# Fitting a nanobody to a helical face of a 14-3-3 protein

A surface that mixes charges, polar amides and hydrophobic side chains poses a problem of compensation: a binder that covers it must replace the hydrogen bonds to water that it takes away. Here that surface is a mostly helical site on a 14-3-3 domain-containing protein from Euphyllophyta, and the binder is a nanobody.

Target sequence: MEDPSRDANVYMAKLAEQAERYEEMVDYMEKVVKCSGEELTVEERNLLSVAYKNIVGSRRASWRIVSSIEQKEESKGNDEHVGLIRDYRIKVEGELSNICQNILSLLDSHLIPSAASHESKVFYLKMKGDYHRYLAEFKTGAERKEAAENTLLAYKSAQVIYFFYIMYMLLL

Starting nanobody: QVQLVESGGGLVQVGGSLRLSCVVSGSTTFSNQVGWYRQAPGKRREMVADIGYTGDTKYAGSVKGRFTISRDNAKKTSYLQMNNVKPEDTGVYYCRLNTFREYWGQGTQVTVSS

In silico complex, binder last:
């Protein structure tokens, strides 16, 4: 049974991409993911990936710039500026945390459980590794250690599945 | 899903005090800006106060010196202390959380009477 709202959300995600409105693109693709019952098509999966890569990518770039400026001001002893920059960095880190947790939740609750093919499972497990890796870039202490461990676990899971798939394709 | 629930609204006398609370639940780190907005009947929603994770605050001119915003990050809660209230403070007060997307609460009514 075709879901007209699913088709409309996919169309709107493509429109939002063309308009460079990536937060809205994420919103449309989340509606597609939460639409009952069906695995995403290859096209839909790629749209979801693009949407999240854009919103996380802009914040990762911002974080690197703000962190670099913070280090320079610290070395100059500009304590008032360091305080302002730290507050701004924490704001960007908050956005990064929420983006990563949002997609990781979708991966764990919807996308990975519904993945039928080896290719889909590898795609989503690689994606899961990527977003845990992004958390590890700015998290510290126990949170960084946990993110790093989850990164490795996800990539190794993807690698195992990929290896068995390649062996089947190449079996002599 | 993220939910914002306001409470503490009600009837208050001119010159009196009231404390609003906003509890944030769901899959969020509560590490972003939290704000309070209000809407009087027939008017547009306006910013009242805003607070960052580290306690940095911003206020509308009309409430500066009378209202105080605060947050408890461990409880994922924001507070708006309303002192010396005026009739023009009457309206529905909304909690706002701005991460990479915008979340709003349902609102709580504040009515200032003489």

All structures and outcomes here are computed predictions rather than measurements. Numbering runs sequentially along each chain, not by an antibody scheme. Each candidate carries substitutions in the nanobody and is compared with the parent, the best design so far.

## 1. Thr28Ile + Thr99Asp

What happens when a threonine in the binding loop CDR1 turns hydrophobic and another in CDR3 turns acidic?

Result: The pair is predicted to be harmless but no help, so the parent stays. Position 28 trades its hydrogen bond to target Asn98 for packing. Asp99 still rests against Asn98, now hydrogen-bonds to it, and touches target Glu95. The binder's Thr29 backbone also bonds to Asn98, and its Asn32 meets target Lys91. Gains and costs may cancel.

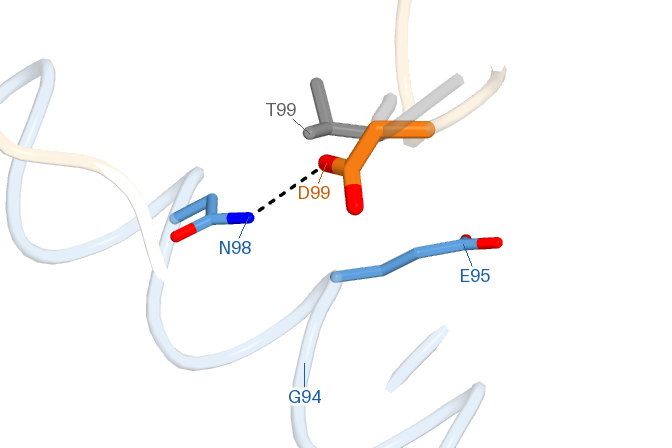
Thr99Asp, with the old side chain gray, the new one orange, and target Gly94, Glu95 and Asn98 blue. Here and below, any dashes link polar atoms that lie close in one sampled model; a bond that most other predictions lack is treated as absent in the text.

## 2. Ser27Thr + Ser31Arg + Gln33Thr

How does CDR1 respond to two branched side chains and a long, positive one?

Result: This is a much poorer predicted binder. The original residues only graze the target: Ser27 at Asn98, Ser31 at Ile90, Gly94 and Asn98, and Gln33 at Lys91. The candidate cannot be placed reliably, and such light contacts do not explain why.

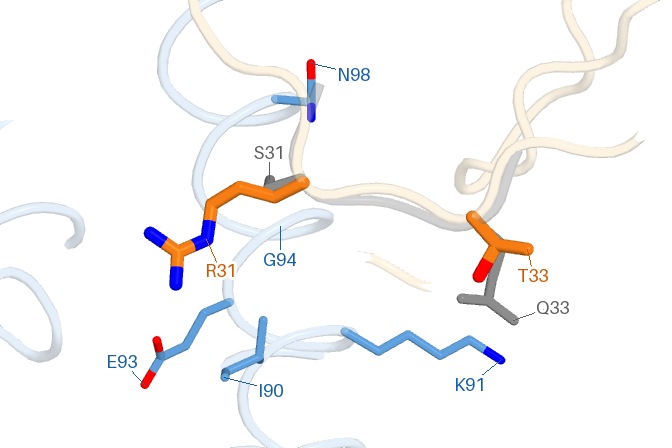
Ser31Arg + Gln33Thr overlaid on the parent's pose, near target Ile90, Lys91, Gly94 and Asn98.

## 3. Ser31Met

What does a flexible, hydrophobic side chain do at position 31 alone?

Result: It comes out behind in the prediction. Serine lightly brushes target Ile90, Gly94 and Asn98, while methionine leaves the binding geometry uncertain. The loop may have little room for a longer residue.

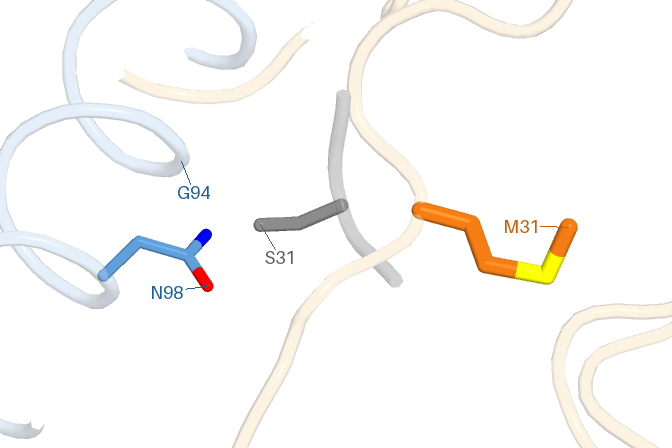
Ser31Met overlaid on the parent's pose, beside target Gly94 and Asn98.

## 4. Arg101Pro

What follows when proline replaces this CDR3 arginine?

Result: The predicted loss is large. Arg101 forms salt bridges with target Asp27 and Glu30, and without it no dependable complex emerges. Proline removes the charge and restricts the backbone, so either effect could contribute.

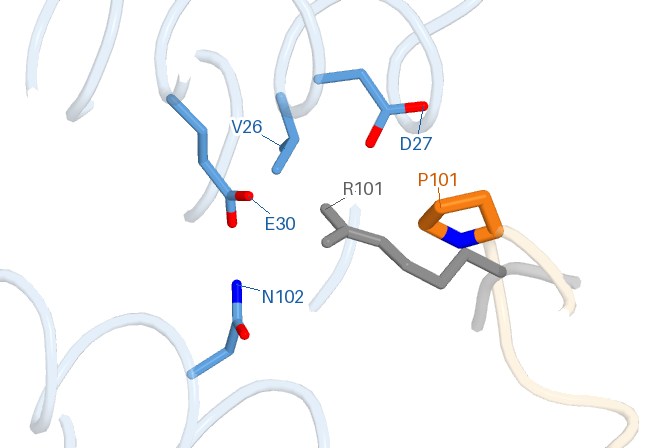
Arg101Pro overlaid on the parent's pose, with target Asp27 and Glu30.

## 5. Asn32Leu

Leucine is about the size of asparagine, so how does this CDR1 exchange fare?

Result: It is predicted to be very harmful. Asn32 lies against target Gly94 and hydrogen-bonds to target Asn98, whereas the candidate has no well-defined placement. Leucine's side chain cannot hydrogen-bond, which suggests that size alone is not enough.

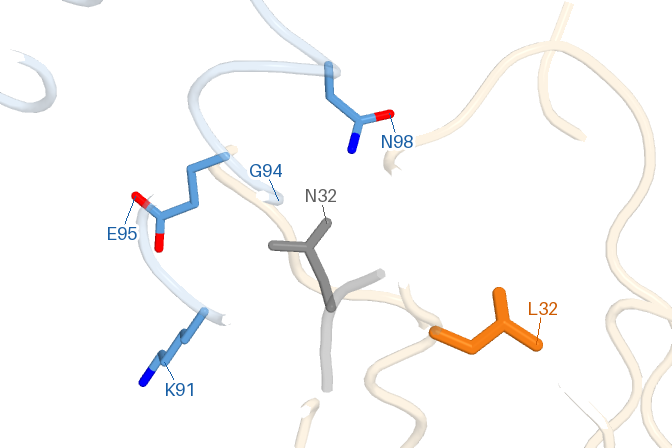
Asn32Leu overlaid on the parent's pose, among target Lys91, Gly94, Glu95 and Asn98.

## 6. Phe100Pro + Arg101Phe

What if the aromatic ring moves one step along CDR3, with proline in its old place?

Result: The candidate falls far behind in the prediction. The parent's Phe100 nestles against target Ile55, Asn98, Ile99 and Asn102, next to the Arg101 salt bridges. Removing both side chains probably explains why no convincing arrangement remains.

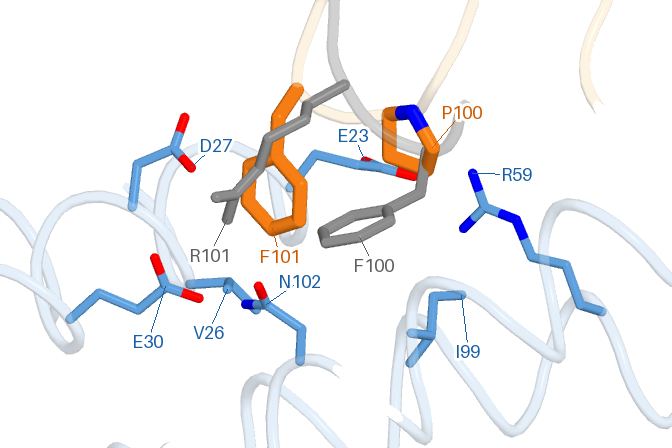
Phe100Pro + Arg101Phe overlaid on the parent's pose, near target Asp27, Glu30, Ile99 and Asn102.

## 7. Thr99Ser

What difference does removing one methyl group from CDR3 make?

Result: It yields a better predicted binder, which becomes the parent. Thr99 only leans on target Asn98, but Ser99 hydrogen-bonds to it. The binder's backbone gains hydrogen bonds from Ser27 to target Asn98 and from Thr28 to target Gln101, and its Asn32 now bonds to the backbone of target Lys91. The smaller residue may let both loops settle more favorably against the helix.

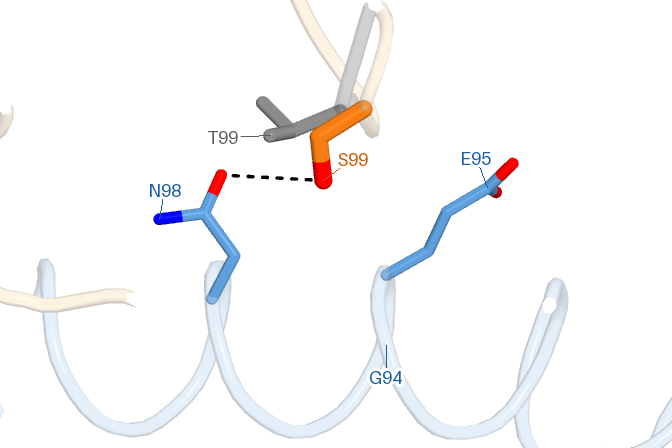
Thr99Ser beside target Gly94, Glu95 and Asn98.

## 8. Asn32Thr + Ser99Phe + Arg101Gln

How do a branched residue at 32, a ring at 99 and a neutral amide at 101 combine?

Result: Together they bring a large predicted loss. In the parent, Asn32 bonds to the backbone of target Lys91, Ser99 bonds to target Asn98, and Arg101 pairs with target Asp27 and Glu30. With all of them replaced, the docking is unreliable, and no single substitution can be blamed.

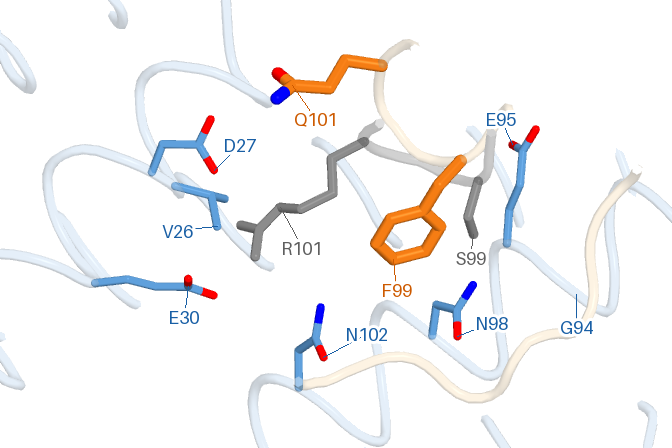
Ser99Phe + Arg101Gln with target Asp27, Glu30, Glu95 and Asn98.

## 9. Ser27Tyr + Ser99Val + Tyr103Asn

What happens when CDR1 gains a tyrosine while CDR3 gives one up and takes a valine?

Result: Predicted binding is much poorer. The parent engages target Asn98 through hydrogen bonds from Ser99, Tyr103 and the Ser27 backbone, and Ser27 also touches target Gln101. The new contacts cannot be trusted, but valine lacks serine's hydroxyl, so a disrupted polar network is plausible.

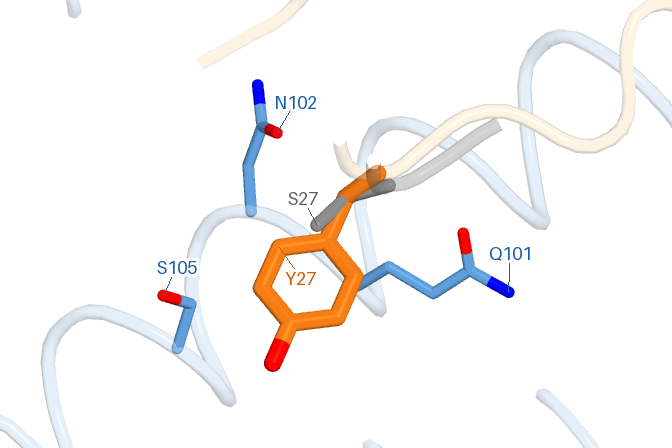
Ser27Tyr near target Gln101, Asn102 and Ser105.

## 10. Tyr53Leu + Ser99Tyr

And if a tyrosine leaves CDR2 while another enters CDR3?

Result: This pair is predicted to be strongly harmful. Tyr53 rests on target Ile90 and Ser99 bonds to target Asn98, while the candidate finds no clear seat. Crowding at 99 would fit the earlier advantage of serine, though the loss of Tyr53 may also matter.

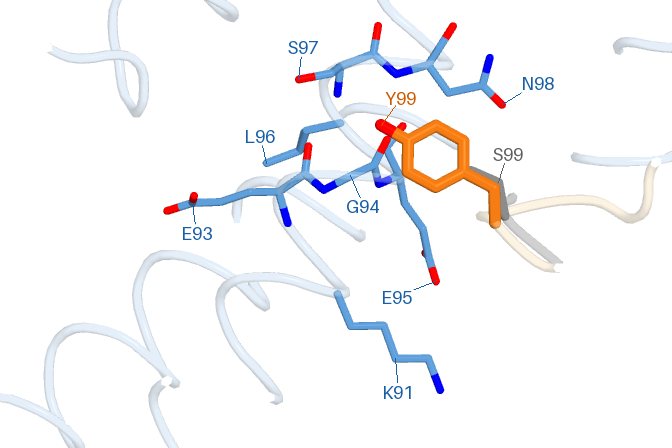
Ser99Tyr overlaid on the parent's pose, along target Gly94, Glu95, Ser97 and Asn98.

## 11. Ser31Asp

How does a short acid behave at position 31?

Result: It gives a predicted loss. Ser31 skims target Ile90, Lys91 and Gly94, and Asp31 skims Gly94 and Ser97. The hydrogen bonds that binder residues 27, 28 and 32 gain with Thr99Ser disappear, and Asn32 returns to target Asn98. A residue with little contact of its own thus seems able to shift its whole loop.

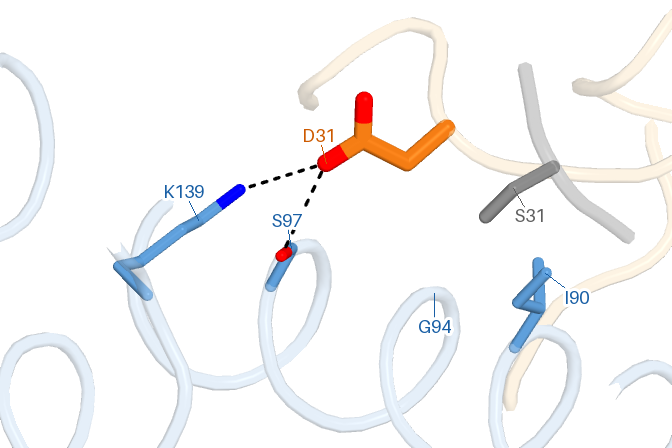
Ser31Asp with target Ile90, Gly94, Ser97 and Lys139.

## 12. Thr28Ile + Thr57Pro + Phe100Trp

What comes of a larger ring in CDR3, joined by isoleucine in CDR1 and proline in CDR2?

Result: The candidate comes out far ahead in the prediction, and all three substitutions carry forward. Trp100 keeps phenylalanine's contacts with target Ile55, Asn98 and Ile99 and also reaches Val26, Glu95 and Asn102. Ile28 retains the backbone bond to target Gln101 and adds packing against Asn98. Position 57 has no consistent contact before or after.

Target Asn98 gains a bond to the binder's Thr29 backbone, while losing its bond to Ser27 and its bond and packing with Tyr103. Fuller coverage of the hydrophobic patch by tryptophan is a plausible reason for the gain, but no candidate isolates it.

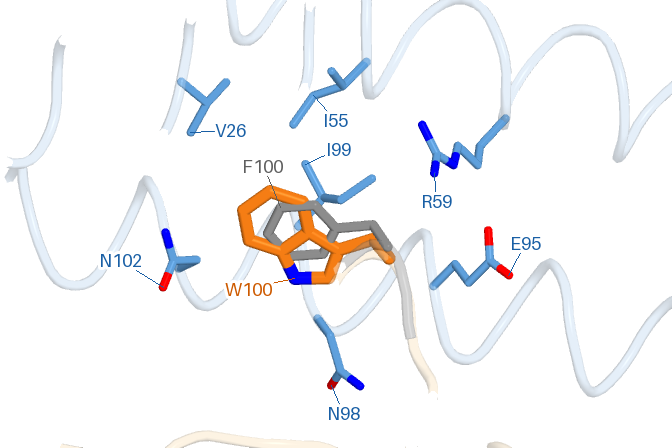
Phe100Trp among target Val26, Ile55, Glu95, Asn98, Ile99 and Asn102.

## 13. Ser99Lys + Arg101Lys

What do two lysines do in CDR3, one adding a charge and one preserving it?

Result: They make a far poorer predicted binder. Ser99's bond to target Asn98 and Arg101's bridges to target Asp27 and Glu30 give way to an unresolved interface. Lysine may be too long at 99, or may not reproduce the geometry of arginine's flat guanidinium group at 101.

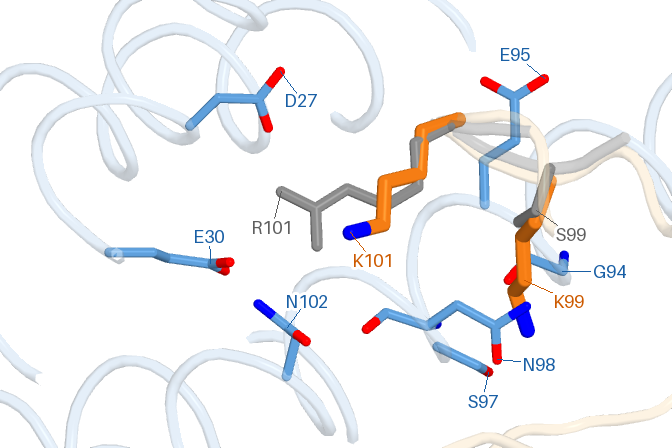
Ser99Lys + Arg101Lys overlaid on the parent's pose, near target Asp27, Glu30 and Asn98.

## 14. Ser27Gln + Thr29Asp

How does CDR1 fare with an amide at 27 and an acid at 29?

Result: The pair is predicted to be helpful, and this candidate becomes the parent. Like threonine, Asp29 lies against target Ser97 and bonds through its backbone to Asn98. It gives up hydrogen bonding to target Gln101 but gains a hydrogen bond to Ser97 and a salt bridge with target Lys139. Gln27 only brushes target Gln101, as serine does, along with Ser105. The contacts suggest that the new charge pair matters, although neither substitution is tested alone.

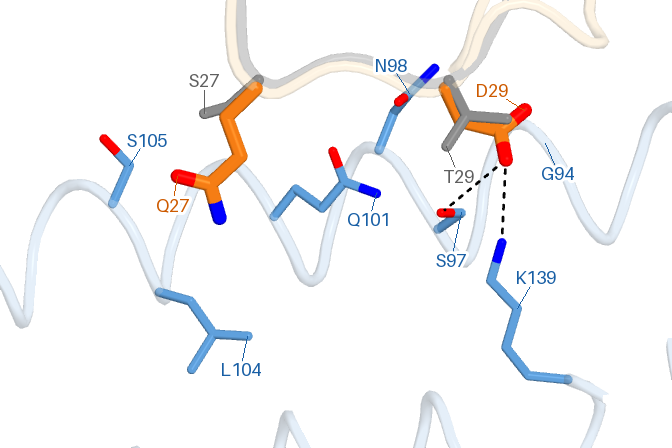
Ser27Gln + Thr29Asp with target Ser97, Asn98, Gln101, Ser105 and Lys139.

## 15. Asn32Ile

With the surrounding loops altered, what does a branched hydrocarbon do at 32?

Result: It causes a large predicted loss. Asn32 sits over target Gly94 and bonds to the backbone of Lys91 and Glu95, whereas Ile32 merely grazes target Asn98. The binder also loses Ser99's bond to Asn98 and Trp100's packing on Glu95. Glycine leaves the helix backbone accessible, which probably suits a small amide.

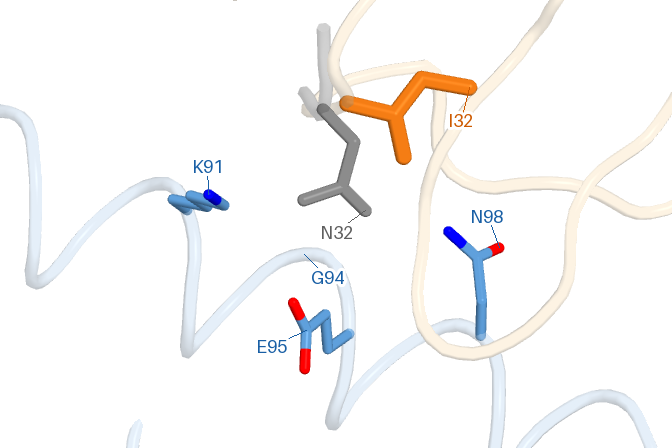
Asn32Ile beside target Lys91, Gly94, Glu95 and Asn98.

## 16. Asn32Gln + Arg101Tyr + Tyr103Ala

What if the amide at 32 grows by one carbon, while 101 gains a ring and 103 loses one?

Result: The prediction puts this candidate far behind, with no trustworthy placement. It replaces both Asn32, which bonds to the target backbone, and Arg101, which pairs with target Asp27 and Glu30. Tyr103 has only slight contact with target Asn98 in this parent. Lost charge and altered reach may both contribute, so glutamine cannot be judged separately.

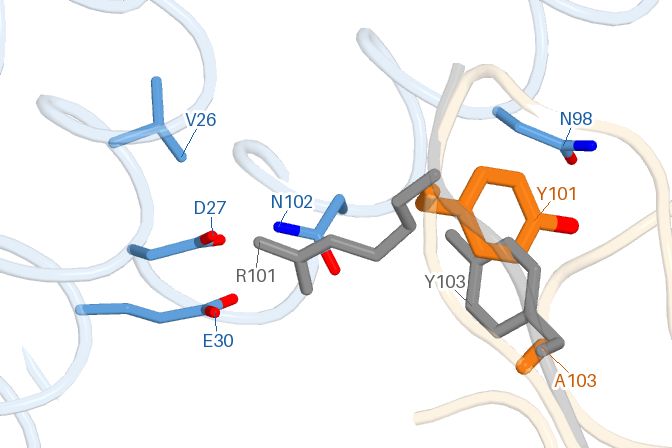
Arg101Tyr + Tyr103Ala overlaid on the parent's pose, near target Asp27, Glu30, Asn98 and Asn102.

## What this target asks of a binder

Candidate 14 is the best overall, a far better predicted binder than the start, with a confidently modelled interface. It carries Ser27Gln + Thr28Ile + Thr29Asp + Thr57Pro + Thr99Ser + Phe100Trp.

Final nanobody: QVQLVESGGGLVQVGGSLRLSCVVSGQIDFSNQVGWYRQAPGKRREMVADIGYTGDPKYAGSVKGRFTISRDNAKKTSYLQMNNVKPEDTGVYYCRLNSWREYWGQGTQVTVSS

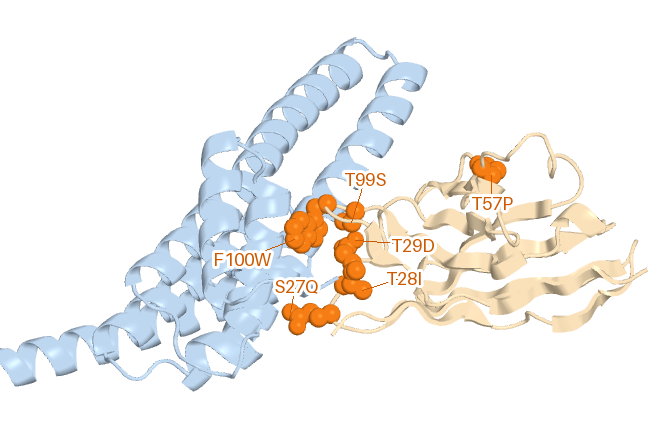
The final complex, with the target pale blue, the binder pale orange and side chains that differ from the start as orange spheres.

In CDR3, the predictions favor a small hydrogen-bonding residue at 99 facing target Asn98, a large aromatic at 100 over target Val26, Ile55 and Ile99, and arginine at 101 beside target Asp27 and Glu30. In CDR1, they favor asparagine at 32 against the target backbone around Gly94, and an acid at 29 within reach of target Ser97 and Lys139. The evidence for Trp100 and Asp29 comes from combined substitutions. Ile28, Tyr53 and Thr54 complete the interface, meeting target Asn98, Ile90 and Asp87 respectively.

The predictions disfavor hydrophobic replacements at 32, proline at 101, and methionine or aspartate in place of the small Ser31. Bulky residues at 99 and other replacements for Arg101 also look risky, though they appear only alongside other substitutions.